# Side-chain preferences of a minibinder for a bacterial HIT domain protein

A loop tryptophan was the most distinctive residue of the site on the target, a bacterial HIT domain-containing protein. Nearby lay a methionine-bearing loop, a cluster of isoleucines and a histidine-lined pocket, all contacted by a helical binder of 64 residues. All structures and binding effects described here were computed, and none was measured.

Target sequence: MITTKCIFCEIIAGREPGEVLHDDNDVVVIRNILKWVPVMLLAMPKNHLTQAELWTNTIVSRVAQVAAELGAVYCPNGFRLLANFGVDGMQSQEHGHLHVLGGIHLGPYA

Starting binder sequence: NREYLKDPRIQSLLLDMLESFRGAGTLKAMAAVQDEYEAKIKELFTESEQEFLFMFLAANGVGN

In silico complex, binder last:
Amino acid sequence: MITTKCIFCEIIAGREPGEVLHDDNDVVVIRNILKWVPVMLLAMPKNHLTQAELWTNTIVSRVAQVAAELGAVYCPNGFRLLANFGVDGMQSQEHGHLHVLGGIHLGPYA
Amino acid sequence: NREYLKDPRIQSLLLDMLESFRGAGTLKAMAAVQDEYEAKIKELFTESEQEFLFMFLAANGVGN
């Protein structure tokens, strides 16, 4: 059995290069390597929590607060905060995180 | 353009892309998945479909 390493944990530990925009004791925000949208940030707890664990843990308030602060800085015309859960939500990474999406008009909601 | 989400070709593309992102274990692999699917979308879909797909990817944070 092969267990895929958590790419976000590797970035947080400094073993995988990443563009870190915020780093405190509890919360990290990185700029996504993907370029689908001009501003695509990932706010997350430093500790590896699944998406379900994150959203039932009080740390989620800090993750969301930091995400919104950076969203306002990087996206003066507005931004979307978005979390994806499970297959129907198109979740691809197990480490819980909140997207900050902006820099372009994002169109209608799903 | 929610009608595009009912198209089996688009459904298959999005599911394959999701599985490819799930299997990527490094940032380099993630970037390679993005490049592969950007190329597939540009080659295999009409301009209207491409506009939908890239907006869908952007608006939903697909890949991470």
């Amino acid at each position: 059995m092969i267990t895929t390493k958590c790419i976000f944990c590797e970035i947080i530990a400094g073993r995988e290069p990443g563009e870190v925009l915020h780093d405190d004791n509890d919360v990290v925000v990185i700029r996504n390597i993907l370029k689908w949208v001009p501003v695509m940030l990932l706010a997350m707890p430093k500790n590896h929590l699944t998406q379900a664990e994150l959203w039932t843990n009080t740390i989620v308030s800090r993750v969301a607060q930091v995400a919104a602060e950076l969203g306002a800085v990087y996206c003066p015309n507005g931004f979307r905060l978005l979390a994806n859960f499970g297959v129907d939500g198109m979740q691809s990474q197990e480490h819980g995180h909140l997207h900050v999406l902006g820099g372009i008009h994002l169109g209608p909601y799903a | 353009n929610r009608e595009y989400l009912k198209d089996p070709r688009i459904q298959s593309l999005l599911l394959d892309m999701l599985e490819s992102f799930r299997g990527a274990g490094t940032l380099k692999a993630m970037a390679a998945v993005q490049d592969e699917y950007e190329a597939k979308i540009k080659e295999l879909f009409t301009e209207s479909e491409q506009e939908f797909l890239f907006m869908f990817l952007a608006a939903n944070g697909v890949g991470n």

Each trial made several substitutions in the reference, meaning the best binder up to that point.

## Helix 2 and the target's Met90 loop

Trial 1 introduced L18P/R22I/A31W/G63S. Binder Leu18 had packed against target Met90 and Ser92, Arg22 and Gly63 had hydrogen-bonded to the same loop, and Ala31 had grazed target Ile33. The set was predicted to be very harmful, and no reliable complex emerged. Proline may have disrupted helix 2, although its effect was not isolated.

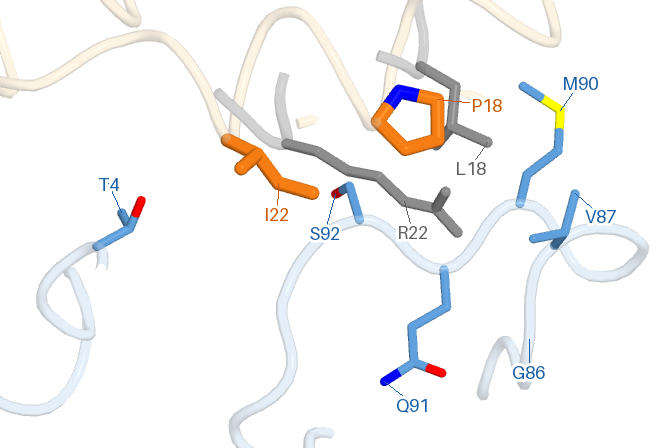
L18P and R22I, overlaid on the earlier design's pose near target Met90, Gln91 and Ser92, with old side chains gray, new ones orange and target residues blue. Each close-up shows one of several predicted models, with close polar atoms joined by dashes; the description keeps to bonds found in a majority of the models.

Trial 2 combined R2S/L18A/A32K/L57M. Besides Leu18, it replaced Arg2, which bonded to the backbone of target Tyr109 and Ala110, Leu57, which lay against target Trp36, and Ala32, which had no steady partner. The changes were predicted to be harmless but brought no gain. Ser2 and Lys32 made no lasting contact, Ala18 bonded to target Ser92 through its backbone, and Met57 stayed on Trp36. The Arg2 contacts thus appeared dispensable.

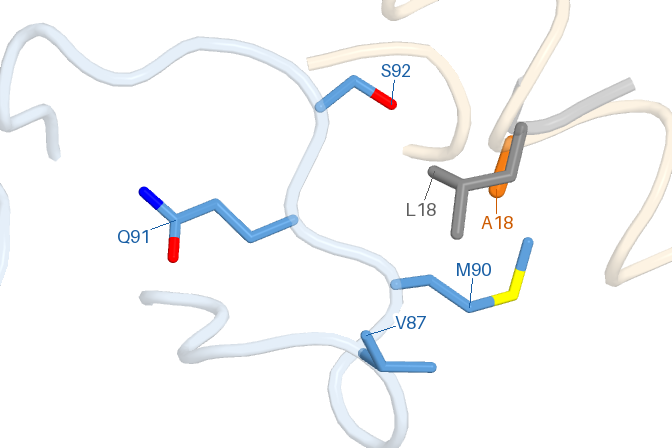
L18A beside target Val87, Met90 and Ser92.

In trial 3, L18R/Q34V replaced Leu18 again, along with binder Gln34, which lay along target Leu34, Lys35 and Trp36 and bonded to the Lys35 backbone. Predicted binding was essentially unchanged, and the starting design remained the reference. Arg18 reached target Val87 and bonded to the Gln91 backbone, while Val34 retained only target Leu34. Gains and losses may have cancelled.

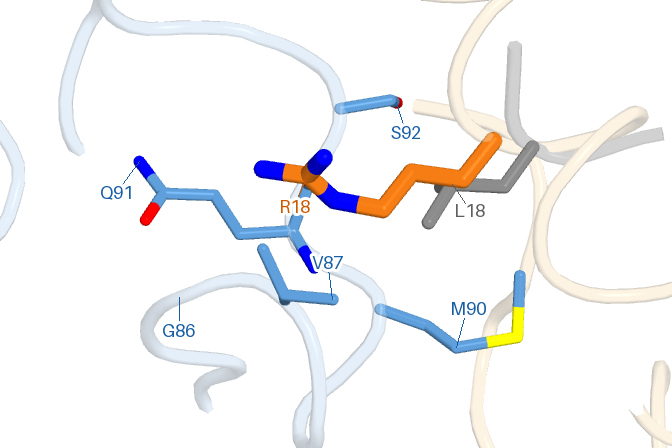
L18R near target Val87, Met90 and Gln91.

Trial 4 applied L18Q/L57F to the leucines resting on the target's Met90 loop and Trp36, respectively. This variant was expected to be a much stronger binder and became the reference. Gln18 packed against target Val87, Met90 and Gln91 and hydrogen-bonded to the backbone of Gly86, Val87 and Gln91. Phe57 lay on Trp36, now joined by binder Met17 and Glu38. An amide plausibly suited the loop's exposed backbone, and a phenyl ring the flat indole, but their contributions could not be separated.

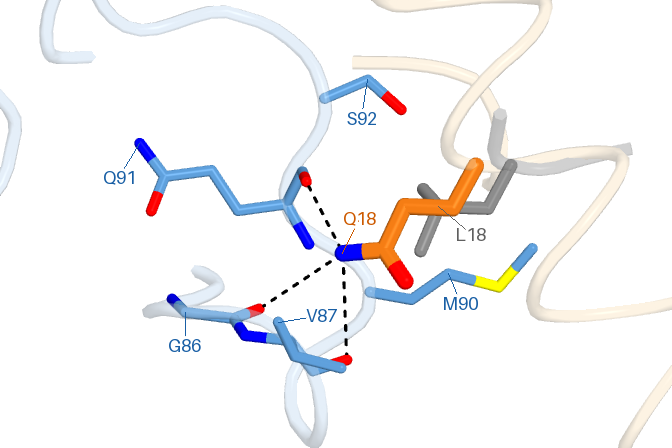
L18Q beside target Gly86, Val87, Met90 and Gln91.

## The histidine pocket and the Trp36 face

Trial 5 made L14I/R22M/F54S/N64Y. Binder Leu14 had touched target Met90, Phe54 had covered Trp36, and Arg22 had formed a salt bridge with Glu94. The terminal Asn64 had sat among target Phe8, Leu42, His97 and His99, hydrogen-bonded to Asn32. The expectation was a far weaker binder, with no dependable placement on the target. Tyrosine may have been too large for the pocket, and serine too small to cover the indole.

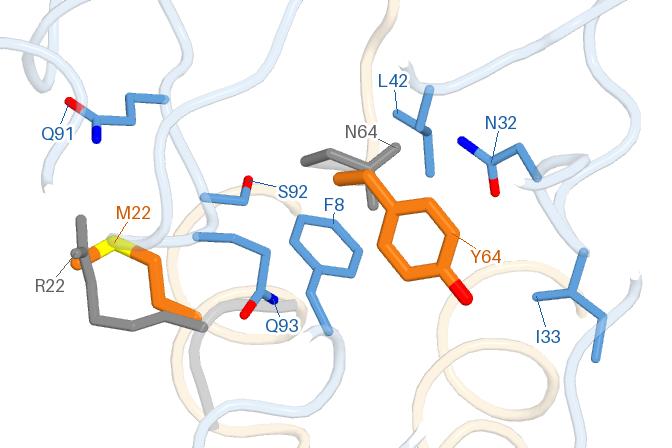
N64Y and R22M near target Phe8, Asn32, Leu42 and Ser92.

Trial 6 tested M17E/Q18H/L27I/F57Q. Binder Met17 and Phe57 had flanked target Trp36, Gln18 had held the Met90 loop, and Leu27 had rested on target Ile7, Ile11, Pro17 and Ile33. Together the substitutions were predicted to be strongly harmful. Ile27 preserved its predecessor's contacts, but His18 lost the bonds to target Gly86 and Val87. Glu17 scarcely reached Trp36, though Gln57 still met it. Polar groups around the indole and a looser hold on the loop were both plausible causes.

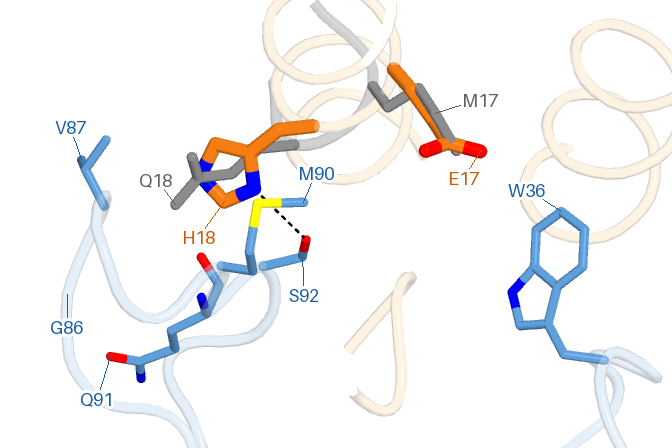
Q18H and M17E near target Trp36, Val87, Met90 and Gln91.

In trial 7, A58M/N60I enlarged binder Ala58, which packed against target Trp36 and Val37, and replaced Asn60, which only brushed Leu82, Leu101 and Ala110. A weaker binder was expected. Met58 kept Val37 and reached target Ile104 but left Trp36, while Ile60 added only a backbone bond to Asn84. The extra bulk may have shifted helix 4.

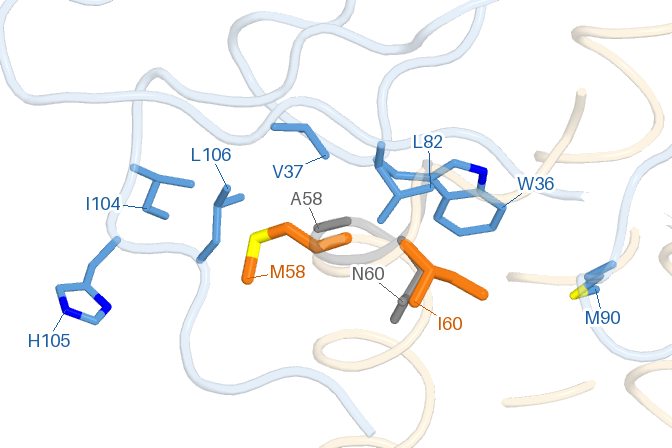
A58M and N60I near target Trp36, Val37, Leu82 and Ile104.

## The isoleucine cluster and the Glu16 loop

Trial 8 comprised R22W/G25L/L27K/N60M. Binder Arg22 had paired with target Glu94 and Leu27 had covered the isoleucine cluster, whereas Gly25, near target Ile7 and Glu16, and Asn60 made only glancing contact. The combination was predicted to be severely harmful and yielded no credible binding mode. A charge against the isoleucines, or loss of a flexible loop glycine, could have been responsible.

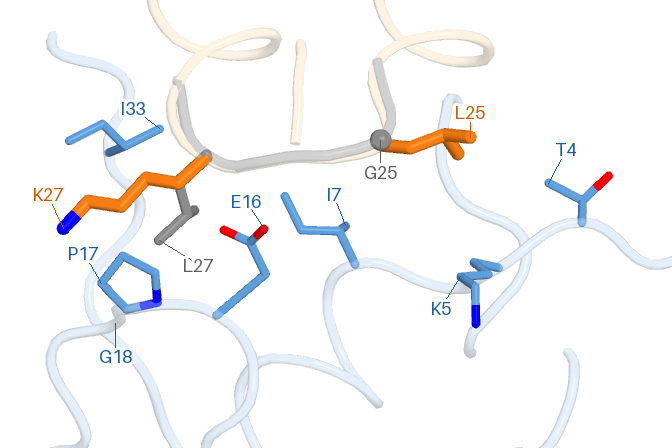
L27K and G25L near target Ile7, Glu16, Pro17 and Ile33.

Trial 9, R22L/L27W/E38I/F57Y, again replaced Arg22 at the Met90 loop and Leu27 at the cluster, together with Glu38 and Phe57 on target Trp36. The result was expected to be a much weaker binder. Trp27 spread onto further target residues, including Phe8, Asn32 and Leu42, and Ile38 and Tyr57 stayed on Trp36. However, Leu22 lost the salt bridge, and binder Gln18 lost its bonds to Gly86 and Ser92. The large ring may have gained its contacts at the expense of the fit elsewhere.

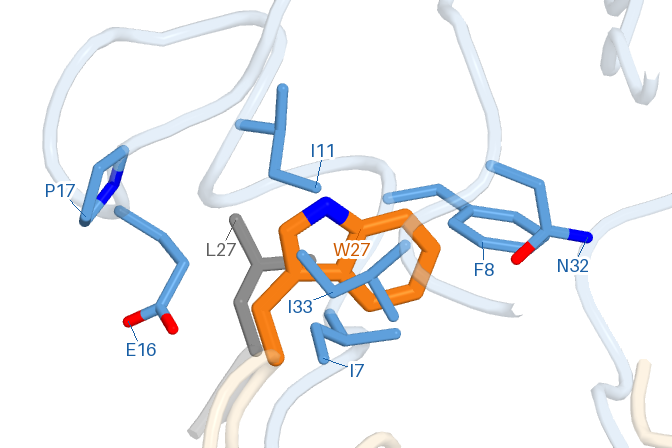
L27W among target Ile7, Phe8, Ile11 and Ile33.

Trial 10 introduced M17V/Q18Y/A58V/N64H. Binder Met17 and Ala58 had bordered target Trp36, Gln18 had bonded to the Met90 loop, and Asn64 had filled the pocket. The prediction was again of great harm, and the complex could not be modelled with confidence. Rings had replaced two hydrogen-bonding amides, and valine is poorly suited to helices, so several causes were possible.

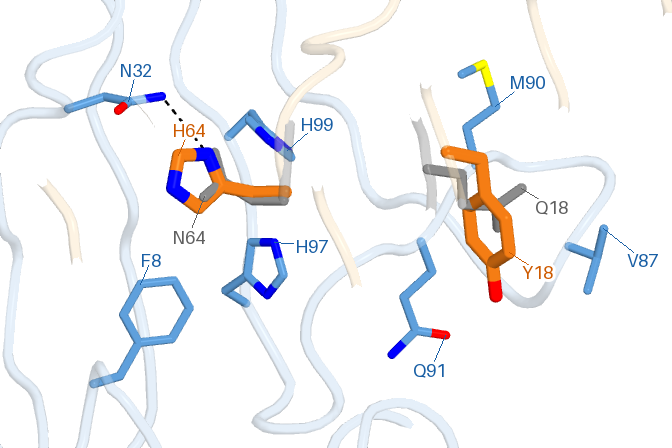
N64H and Q18Y near target Asn32, Met90, His97 and His99.

In trial 11, G25E/F57W altered the glycine skirting target Ile7 and Glu16 and the phenylalanine on Trp36. This pair was expected to give a far weaker binder. Glu25 only grazed target Lys5 and Ile7. Trp57 touched both target Leu34 and Trp36, while binder Phe21 and Met17 lost their respective contacts with them. The larger ring may have displaced these neighbours, although the glycine change could also have contributed.

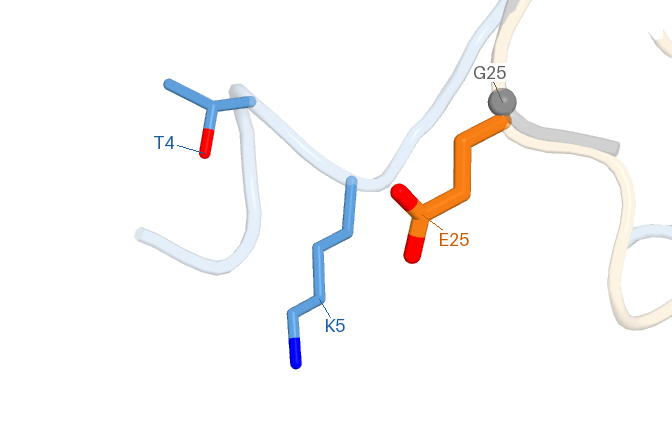
G25E near target Thr4 and Lys5.

Trial 12 combined R22K/L27Q/M55A/A58G. Binder Arg22 had engaged target Gln91, Ser92 and Glu94, Leu27 the isoleucine cluster, Met55 target Leu106, and Ala58 Trp36 and Val37. The set was predicted to be helpful, and all its substitutions passed into the new reference. Gln27 still packed against the isoleucines and added a hydrogen bond to the backbone of target Pro17. Lys22 kept only Ser92, while Ala55 and Gly58 largely withdrew from the target. The new bond or reduced crowding along helix 4 may have outweighed these losses.

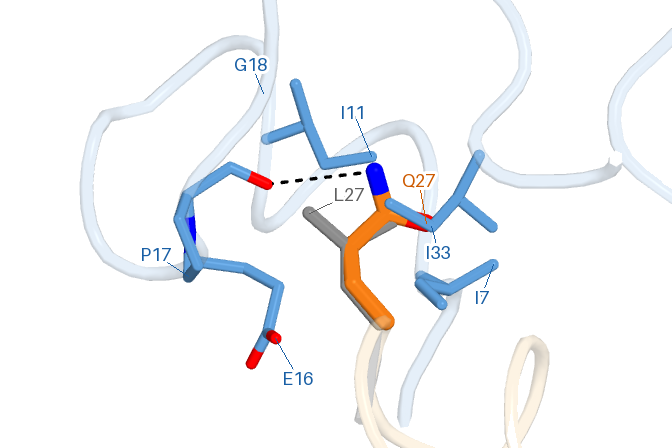
L27Q beside target Ile7, Ile11, Pro17 and Ile33.

## Helix 4, the binder's tail and the surrounding loops

Trial 13 applied F57H/N60Q to the phenylalanine on target Trp36 and the asparagine at the edge of Leu82, Leu101 and Ala110. A markedly weaker binder was expected. His57 remained on Trp36 and Gln60 made a backbone bond to target Asn84, but binder Gln18, Lys22 and Asn64 each lost an interaction with target Ser92. The local contacts did not explain these distant losses.

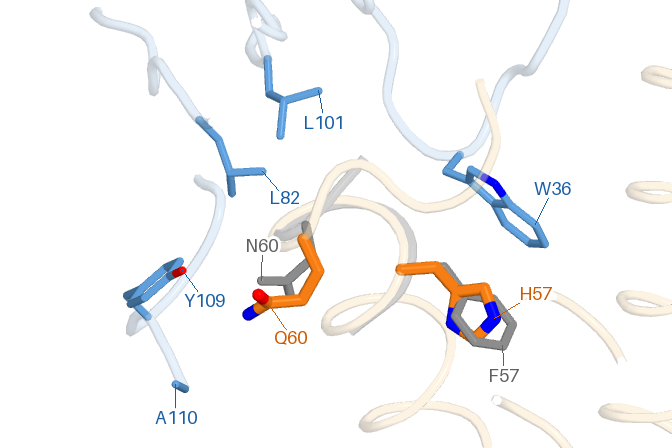
N60Q and F57H near target Trp36, Leu82 and Leu101.

Trial 14 made Q18F/Q34Y/V62Q/G63F. Binder Gln18 and Gln34 had bonded to the target's backbone, Val62 had bridged Trp36 and Met90, and Gly63 had lightly touched Leu34, Ser92 and Gln93. The changes were predicted to be highly harmful, leaving the binder's position unresolved. The new rings probably could not reproduce the amide bonds, and the tail may have become too bulky.

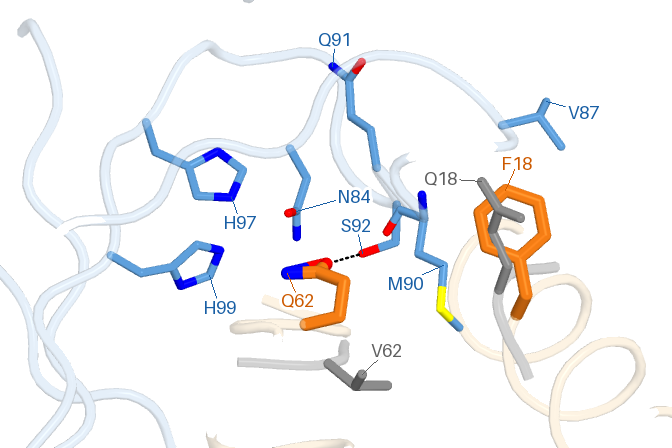
Q18F and V62Q near target Val87, Met90, Gln91 and Ser92.

In trial 15, M17W/Q27F/K28R/N64D replaced Met17 on target Trp36, Gln27 at the isoleucines, Asn64 in the pocket, and Lys28, which had no steady contact. This variant was expected to be a far weaker binder, and no trustworthy arrangement was found. Aspartate would have matched the shape of asparagine while adding a charge and removing a hydrogen-bond donor, though the two new rings were also possible causes.

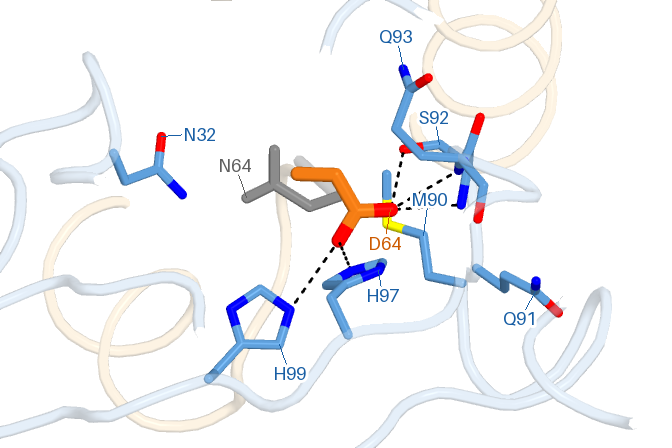
N64D near target Asn32, Ser92, His97 and His99.

Trial 16 tested L15Q/Q18L/T26E/Q34G. Binder Leu15 had skimmed target Val87, Thr26 had packed against Glu16, and Gln18 and Gln34 had bonded to the Met90 and Trp36 loops. The predicted effect was very harmful. Gln15 made no steady contact, Leu18 packed on Met90 and Ser92 without hydrogen bonds, and Gly34 hardly touched the target. Glu26 sat close to target Glu16, so repulsion probably compounded the lost bonds.

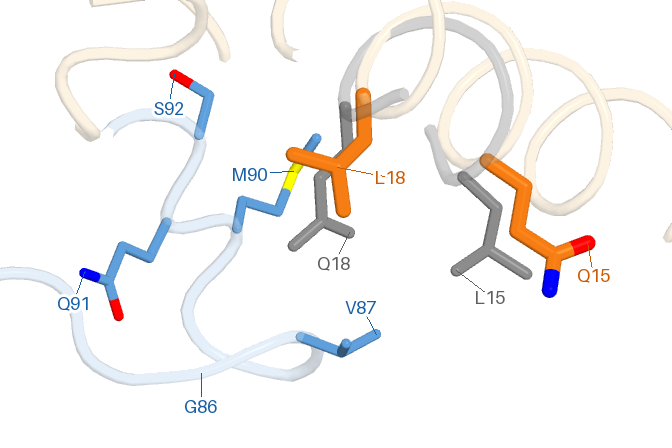
Q18L and L15Q near target Val87, Met90 and Ser92.

## Preferences of the site

The best design came from trial 12 and carried L18Q/R22K/L27Q/M55A/L57F/A58G. Its interface was modelled with confidence, and it was expected to be a much stronger binder than the starting design.

Final binder sequence: NREYLKDPRIQSLLLDMQESFKGAGTQKAMAAVQDEYEAKIKELFTESEQEFLFAFFGANGVGN

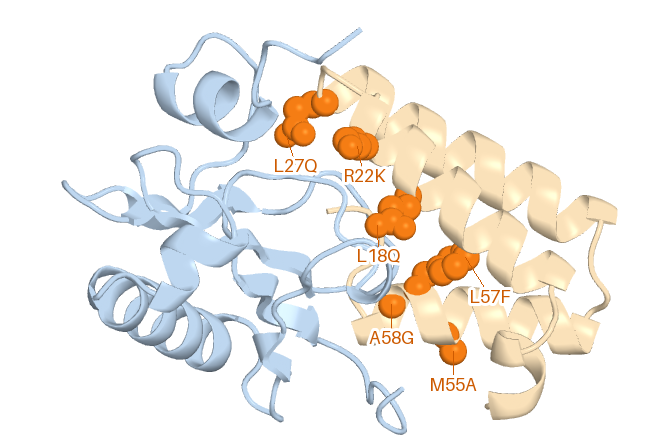
The final complex, with the target pale blue, the binder pale orange and side chains that differ from the start as orange spheres.

Because substitutions were always combined, preferences at single positions remained inferences. The predictions favored neutral amides facing the target's loops: binder Gln18 at Val87 and Gln91, Gln27 at Pro17 and the isoleucines, and Asn64 in the histidine pocket. Binder Gln34 played a similar part at target Lys35, although valine was tolerated in one combination. Target Trp36 favored nonpolar cover from binder Met17, Phe54 and Phe57, with a small residue at position 58. Binder Leu14 and Val62 supplied similar packing against target Met90, and position 22 fared best as lysine or arginine.

The predictions disfavored aromatic rings at binder positions 18, 27 and 64, larger or more polar replacements for Phe57, and added bulk at 25, 58 and in the tail. They also argued against proline within helix 2 and an acidic side chain beside target Glu16.